Researcher: This site on an Escherichia coli ATPase of the T2SS/T4P/T4SS family mixes exposed backbone, a methionine and charged loop residues. A binder has to cover the greasy parts while compensating polar groups for the water they lose.

The target is: LIKDDSQQIPTFSMLGYHPDQERTLRRILQRPEGIITLSGPTGSGKSTTLRTASAAYLEQYGFNNTGGSLLPRRRLFTIESPPEGRIPGAIQTAVMDTAQGWVDSIKSALRLDPDGILNGEIRDHDSAITAIKAAMTGHLMLTTIHAND

The starting antibody Fv is: VH: DVQLQESGPSLVKPSQTLSLTCSVTGDSVDRDVWSWIRKFPGNRLEYMGYVNYGGGPFYNPSLKSRISITRDTSKNQYYLDLNSVTTEDTATYYCANKRLDYWGQGTLVTVSA VL: DIVLTQSPATLSVTPGNSVSLSCRASQSISSYLHWYQQKSHESPRLLIKYASTLESGIPSRFRGRGRGTRFRLSINSVETEDFGMYFCQQSYTHNLTFGGGTKLEIK

Computed backbone of the complex, before any changes:
Amino acid sequence: LIKDDSQQIPTFSMLGYHPDQERTLRRILQRPEGIITLSGPTGSGKSTTLRTASAAYLEQYGFNNTGGSLLPRRRLFTIESPPEGRIPGAIQTAVMDTAQGWVDSIKSALRLDPDGILNGEIRDHDSAITAIKAAMTGHLMLTTIHAND
Amino acid sequence: DVQLQESGPSLVKPSQTLSLTCSVTGDSVDRDVWSWIRKFPGNRLEYMGYVNYGGGPFYNPSLKSRISITRDTSKNQYYLDLNSVTTEDTATYYCANKRLDYWGQGTLVTVSA
Amino acid sequence: DIVLTQSPATLSVTPGNSVSLSCRASQSISSYLHWYQQKSHESPRLLIKYASTLESGIPSRFRGRGRGTRFRLSINSVETEDFGMYFCQQSYTHNLTFGGGTKLEIK
């Protein structure tokens, strides 16, 4: 499902974030619920930024050492079209690229008792409402929004 | 880049099963969603369905019990089977990827006695 | 199913003039509307994705606009290679559907 395990997750610094911006993002990632959105016209930068943010989320909450295995303390599910690289500790899934597919995938992830959901993009009203409802009911949503106007 | 090519018979008799193969190069068949589309005489396009990343299908409800879309990851191919064909199934059949930005050349299948 | 209605069915134009093609959806499909060109004996070619995004390699004389239920494809200064069939297609639901097409022909 994941195309290239050799892809490294860049740091916020590598993506061009100022240290002040990185501190702000890391503080926001520690919230137990809410929605964090990225916007803009470029697709490649947003996907990479989401991967960096996801890694930071898992790292900041930490891992349990259970029987010699490191298990994340938070359950992060991703919904991507498709995953471009591994996010260690995340539960990564792929989606059919329809408005229906994005909504159905968010609803499915919610049934699995997540702490956070990475949704690769929001392009329509129904998927936006679904993501907002998830954020309002105790989940941290990480997503991108395609700016139509 | 991704290339798709349809293959199979150009003539099928009524009541038989139409079976087509799409050969994929430039990508792995398990790393995208792969579609079948047909174009009838008179330029009407119909989406037939897909096979998903995990091998699960979606079928156009209008074709429901007659259609099967499967794949073989070892051959990097996916397949269309359409059962119990009639002359109304005469069409050009295309394979395509998830976003329908890569299409095969199309293959004309005529259903005739 | 989401029905896409294209109009006109046929559009005759002299090269150099501009045209606009219509696609109307039976329900809101947000911006999940795509445009294809199909010339005789060729496979469909994606022109515009998500209502307004030009596909790589497509000339800038093609422009899409719309959201919800009403969409248009514009071709500024039609060239001789532009004649052929044009289809809209929605990806709002898993059961993708196409419009009936507009034939662009030389006047």

Modeller: Every structure here is predicted, and each swap's effect is inferred from a computed assessment of the interface, not measured. H: and L: mark the binder's heavy and light chains, unprefixed residues are the target's, and numbering is sequential along each chain. Each mutant is compared with the reference, the best design so far.

Researcher: What happens with H:arginine 31 to glutamine and L:tyrosine 50 to arginine?

Modeller: The pair is computed to be strongly unfavorable. In the reference, H:Arg31 lies against Lys3 and hydrogen-bonds to its backbone, while L:Tyr50 rests on Arg123. The mutant has no reliable pose. Repulsion between L:Arg50 and Arg123 is plausible, but either swap could be responsible.

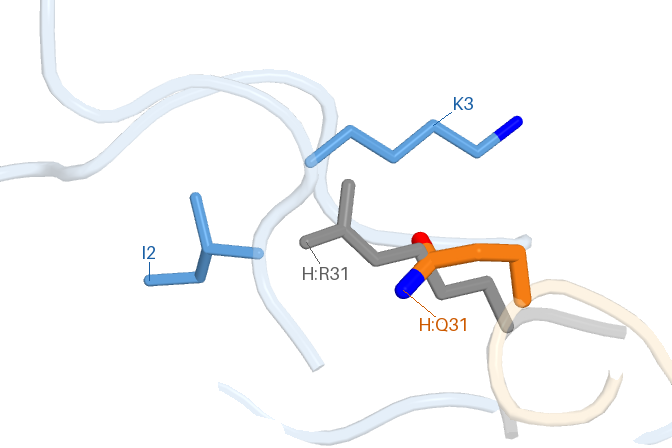
H:arginine 31 to glutamine near Ile2 and Lys3, overlaid on the reference pose, with the old side chain gray, the new one orange and target residues blue. Dashes in these pictures mark polar contacts in a single prediction; the description keeps to bonds found in a majority of the models.

Researcher: And L:tyrosine 32 to threonine with L:tyrosine 50 to valine?

Modeller: That is also computed to be strongly unfavorable. L:Tyr32 touches Thr98, Ala99, Arg123 and Asp124, and hydrogen-bonds to Asp124. The mutant cannot be placed confidently, but short, branched side chains probably cannot span what the two rings cover.

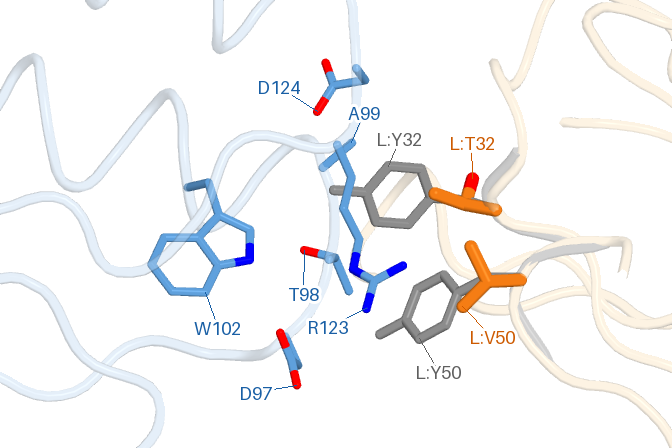
L:tyrosine 32 to threonine and L:tyrosine 50 to valine, overlaid on the reference pose near Thr98, Arg123 and Asp124.

Researcher: How about L:serine 30 to proline with L:threonine 93 to asparagine?

Modeller: This mutant is computed to be unfavorable. L:Pro30 still touches Asp124 but, having no donor, loses serine's hydrogen bond to the Arg123 backbone. L:Asn93 settles against Gln100, which threonine only grazes. Elsewhere, L:Tyr32 leaves Arg123 and H:Arg31 loses its bond to Lys3, so the losses seem to outweigh the gain.

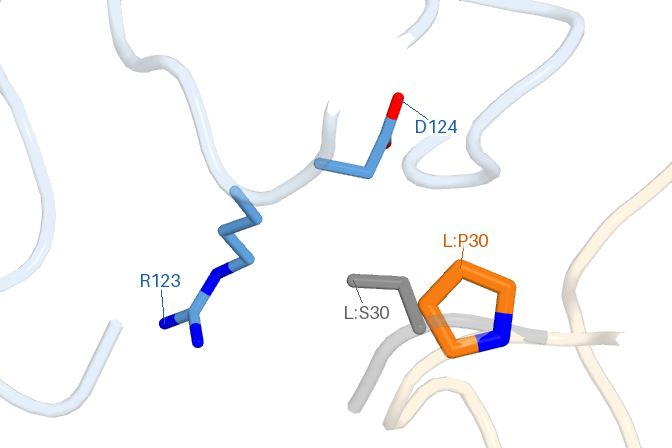
L:serine 30 to proline beside Arg123 and Asp124.

Researcher: What about H:valine 33 to tyrosine with H:arginine 99 to lysine?

Modeller: Together they are computed to be favorable, and both enter the reference. Valine reaches only Met96, whereas H:Tyr33 lies along Ala94, Val95 and Met96 and hydrogen-bonds to the backbone of Ala94 and Met96. H:Lys99 keeps the salt bridge to Asp97. Nearby, H:Lys98 trades its bond to Ser81 for one to the Val95 backbone and a salt bridge to Asp97. A ring with a polar tip plausibly suits this exposed stretch, though neither swap is tested alone.

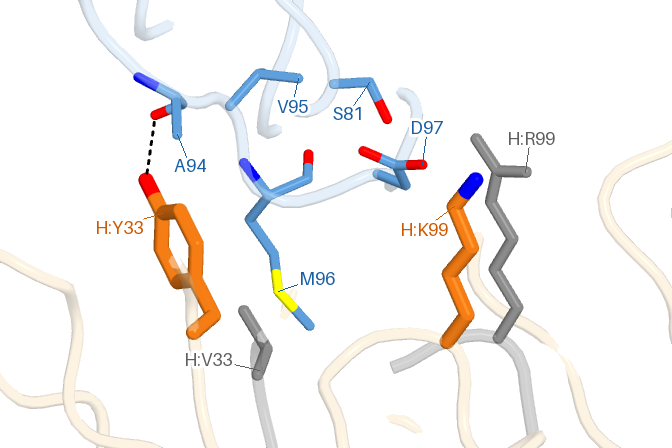
H:valine 33 to tyrosine and H:arginine 99 to lysine, with Ser81 and Ala94 through Asp97.

Researcher: What do L:tyrosine 50 to aspartate and L:leucine 96 to arginine do?

Modeller: They are computed to be highly unfavorable. Aspartate might seem a natural partner for Arg123, but no dependable pose emerges to support that. L:Leu96 sits at the edge of Met96 and Thr98, where arginine may bury an unpaired charge.

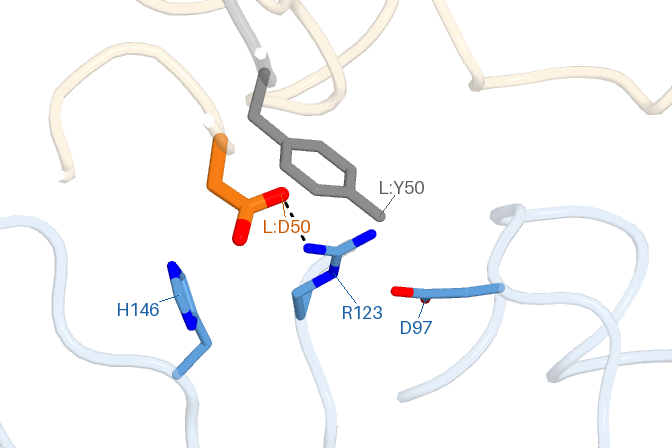
L:tyrosine 50 to aspartate near Asp97, Arg123 and His146.

Researcher: And H:arginine 31 to lysine with H:tyrosine 50 to glutamine?

Modeller: The computed effect is strongly unfavorable. H:Arg31 now rests on Leu1 and Ile2, while its replacement merely brushes Pro82. H:Gln50 keeps the contact with Met96, but H:Lys98 and H:Lys99 lose their salt bridges to Asp97, and the Val95 backbone bond goes too. The damage appears to spread beyond the swapped positions.

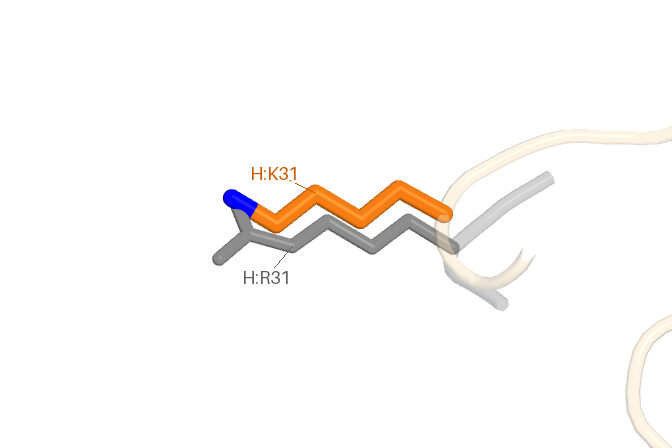
H:arginine 31 to lysine, with the old binder overlaid on the new pose and no target residue close enough to draw.

Researcher: How does H:tyrosine 53 to leucine fare with H:lysine 98 to tyrosine?

Modeller: That combination is computed to be very unfavorable. It removes a ring from Ala94 and the amine that engages Val95 and Asp97. Losing those polar links could explain it, but the mutant's placement is too uncertain to tell.

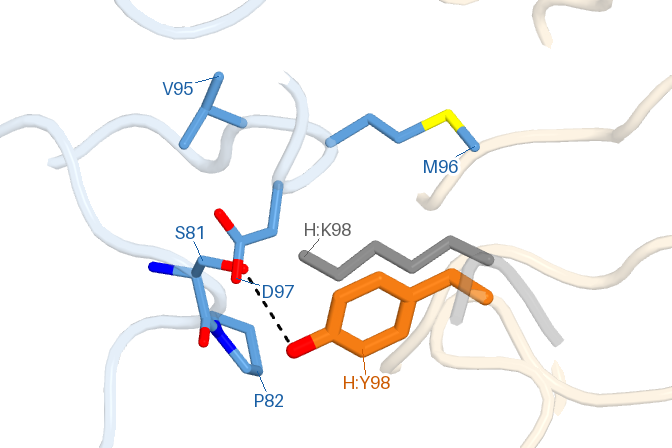
H:lysine 98 to tyrosine near Val95, Met96 and Asp97.

Researcher: What of H:arginine 31 to leucine with L:threonine 93 to isoleucine?

Modeller: It is computed to be strongly unfavorable. The original residues make modest contacts, H:Arg31 with Leu1 and Ile2, and L:Thr93 faintly with Thr98 and Gln100. With no trustworthy new pose, these contacts do not explain so large a loss.

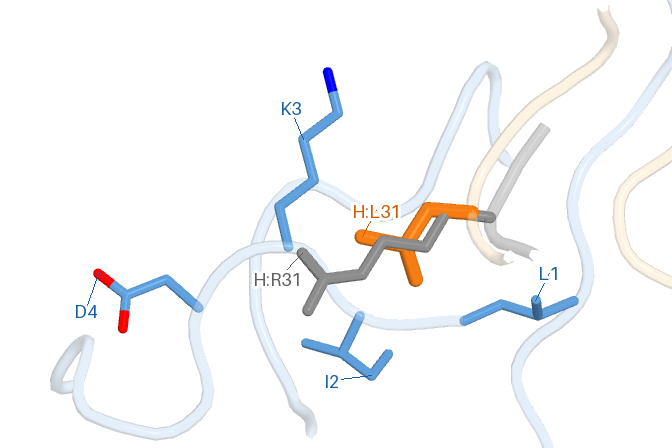
H:arginine 31 to leucine beside Leu1 through Asp4.

Researcher: And L:tyrosine 50 to alanine with L:serine 91 to lysine?

Modeller: These swaps are computed to be highly unfavorable, and the pose is unresolved. Alanine strips away the ring on Arg123. L:Ser91 bonds to Ala99 backbone to backbone, which lysine could do in principle, but its long side chain may crowd that close approach.

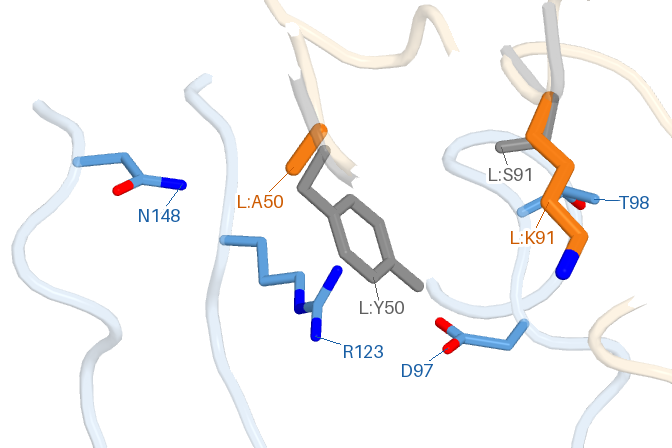
L:serine 91 to lysine and L:tyrosine 50 to alanine near Asp97, Thr98 and Arg123.

Researcher: What follows from H:aspartate 27 to tryptophan and L:tyrosine 32 to histidine?

Modeller: The result is computed to be strongly unfavorable, again without a reliable pose. H:Asp27 has no persistent target contact, so suspicion falls on histidine, which may be too short to reproduce tyrosine's bond to Asp124. A cost from the bulky tryptophan remains possible.

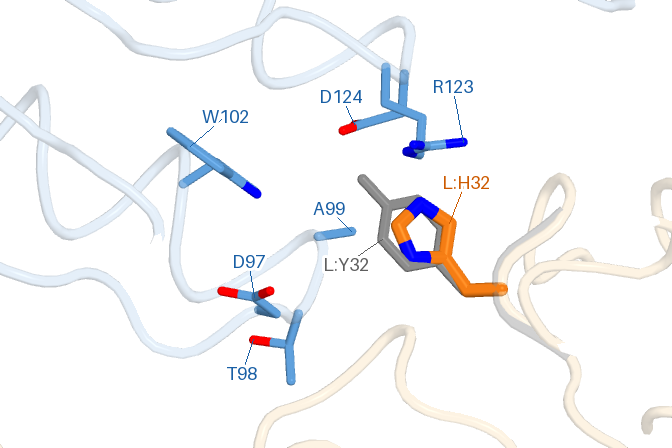
L:tyrosine 32 to histidine, overlaid on the reference pose near Thr98, Ala99, Arg123 and Asp124.

Researcher: What about returning H:tyrosine 33 to valine, with H:lysine 98 to phenylalanine?

Modeller: That mutant is computed to be unfavorable. H:Val33 retreats to Met96 alone. H:Phe98 lies against Met96, Asp97 and Thr98 but can form neither lysine's hydrogen bond nor its salt bridge, and L:Tyr32 loses its bond to Asp124. New contacts, including a salt bridge from H:Asp27 to Lys3, apparently fail to compensate.

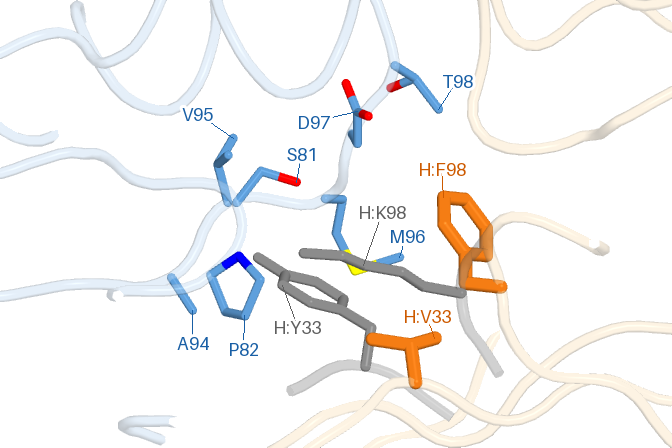
H:lysine 98 to phenylalanine and H:tyrosine 33 to valine along Ala94 through Thr98.

Researcher: And L:tyrosine 50 to phenylalanine with L:tyrosine 92 to phenylalanine?

Modeller: Removing these two hydroxyls is computed to be strongly unfavorable. In the reference, L:Tyr92 hydrogen-bonds to Asp126 and L:Tyr50 leans on Arg123. No convincing pose is available, but the result suggests that at least one position needs more than a bare ring.

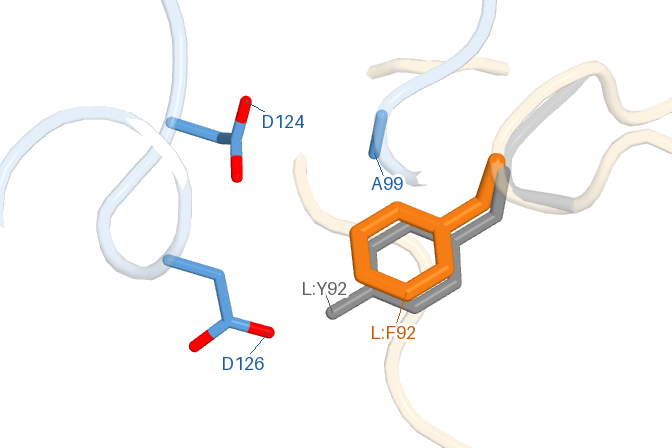
L:tyrosine 92 to phenylalanine, overlaid on the reference pose near Ala99, Asp124 and Asp126.

Researcher: How about H:glycine 26 to serine with H:lysine 98 to asparagine?

Modeller: This pair is computed to be favorable, and both swaps join the reference. H:Asn98 gives up the salt bridge but hydrogen-bonds to the backbone of Val95 and Asp97 while touching Met96. L:Tyr50 gains a bond to Asp97, although H:Tyr33 loses its bond to Ala94. Neither H:Gly26 nor H:Ser26 steadily touches the target, so the compact amide is the likelier cause, though that is unproven.

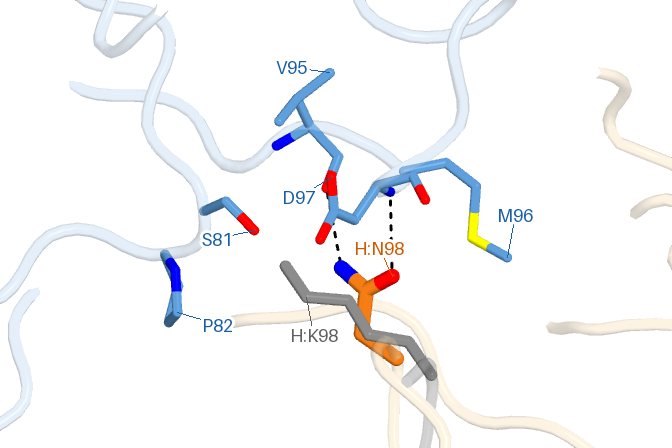
H:lysine 98 to asparagine near Val95, Met96 and Asp97.

Researcher: What happens with H:asparagine 98 to leucine and L:tyrosine 50 to leucine?

Modeller: They are computed to be very unfavorable. Both leucines keep contact, H:Leu98 with Met96 and Asp97, and L:Leu50 with Arg123, but their predecessors' hydrogen bonds vanish. Covering these polar groups without offering them partners is probably costly.

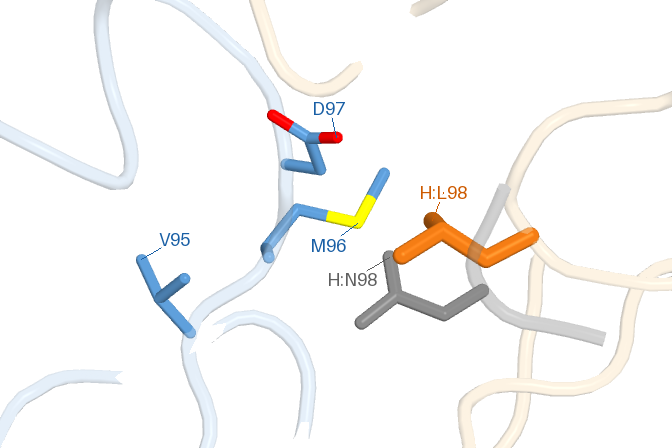
H:asparagine 98 to leucine beside Val95, Met96 and Asp97.

Researcher: And H:asparagine 98 to aspartate with L:tyrosine 32 to arginine?

Modeller: The computed outcome is strongly unfavorable. Aspartate lacks the amide's donor and would bring negative charge toward Asp97, while L:Arg32 would bring positive charge toward Arg123. Both repulsions are conjecture, since the mutant has no well-defined placement.

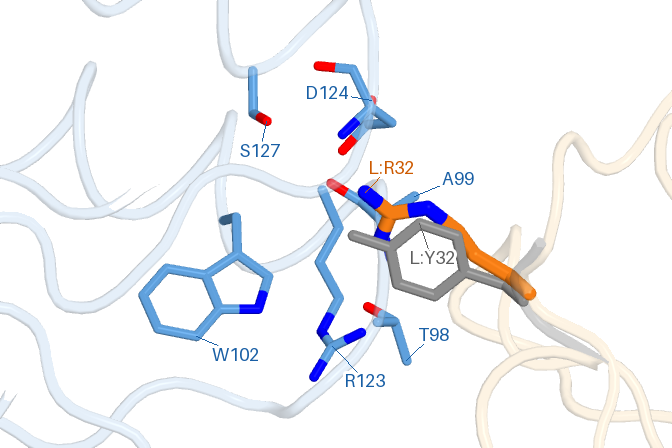
L:tyrosine 32 to arginine, overlaid on the reference pose near Ala99, Arg123 and Asp124.

Researcher: What about H:tyrosine 33 to glycine with L:leucine 96 to phenylalanine?

Modeller: This is computed to be highly unfavorable. Glycine abandons the contacts along Ala94 to Met96, and H:Asn98 loses its bond to Val95, suggesting that the tyrosine also steadies nearby interactions. L:Phe96 meets Met96 and Thr98 more fully than leucine does, evidently without making up the difference.

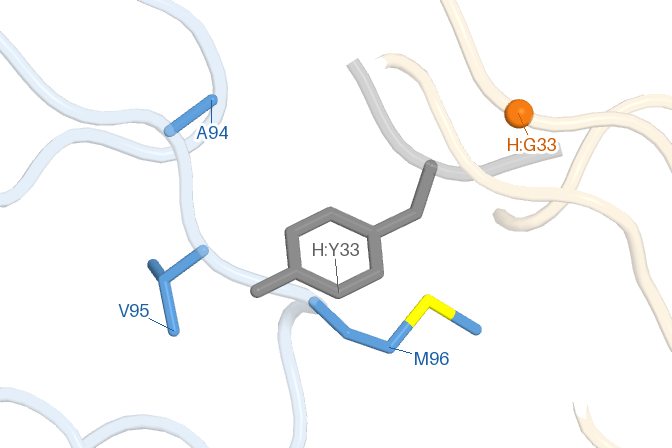
H:tyrosine 33 to glycine beside Ala94, Val95 and Met96.

Researcher: And H:tyrosine 53 to lysine, also with L:leucine 96 to phenylalanine?

Modeller: That pairing is computed to be unfavorable. L:Phe96 again reaches Met96 and Thr98, but H:Lys53 loses tyrosine's contact with Ala94 and finds no lasting substitute. With phenylalanine common to both mutants, this lysine appears less costly than H:Gly33. The phenylalanine's own effect remains unknown.

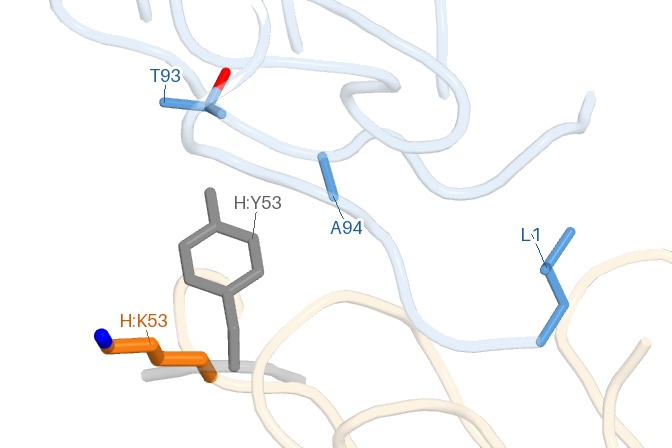
H:tyrosine 53 to lysine near Leu1, Thr93 and Ala94.

Researcher: Which design is best overall?

Modeller: The one carrying H:glycine 26 to serine, H:valine 33 to tyrosine, H:lysine 98 to asparagine and H:arginine 99 to lysine, with the light chain unchanged. It is computed to be far more favorable than the start, with moderate confidence in its predicted interface.

Its sequence is: VH: DVQLQESGPSLVKPSQTLSLTCSVTSDSVDRDYWSWIRKFPGNRLEYMGYVNYGGGPFYNPSLKSRISITRDTSKNQYYLDLNSVTTEDTATYYCANNKLDYWGQGTLVTVSA VL: DIVLTQSPATLSVTPGNSVSLSCRASQSISSYLHWYQQKSHESPRLLIKYASTLESGIPSRFRGRGRGTRFRLSINSVETEDFGMYFCQQSYTHNLTFGGGTKLEIK

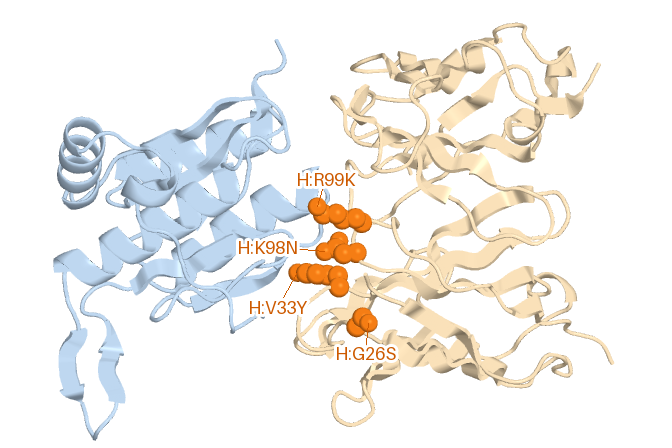
The whole final complex, with the target pale blue, the binder pale orange and side chains that differ from the start as orange spheres.

Researcher: So what does this target want from a binder?

Modeller: The predictions favor side chains that combine packing with hydrogen bonding along Ala94 to Gln100. On the heavy chain, that means H:Tyr33 across Ala94 to Met96, flanked by H:Tyr50 and H:Tyr53, a compact donor such as H:Asn98 facing the target backbone, and H:Lys99 beside Asp97. On the light chain, they favor keeping L:Tyr32 and L:Tyr50, whose rings meet Arg123 and whose hydroxyls can engage Asp124 and Asp97. The backbones of L:Ser91 and L:Tyr92 pair with Ala99, and L:His94 bonds to Thr98 and Gln100.

They disfavor shrinking those tyrosines, replacing hydrogen-bonding groups with plain hydrocarbon, and placing like charges near Asp97 or Arg123. Every mutant replacing H:Arg31 also fares badly, for less clear reasons. Because the swaps all come in pairs, each single-position preference remains an inference.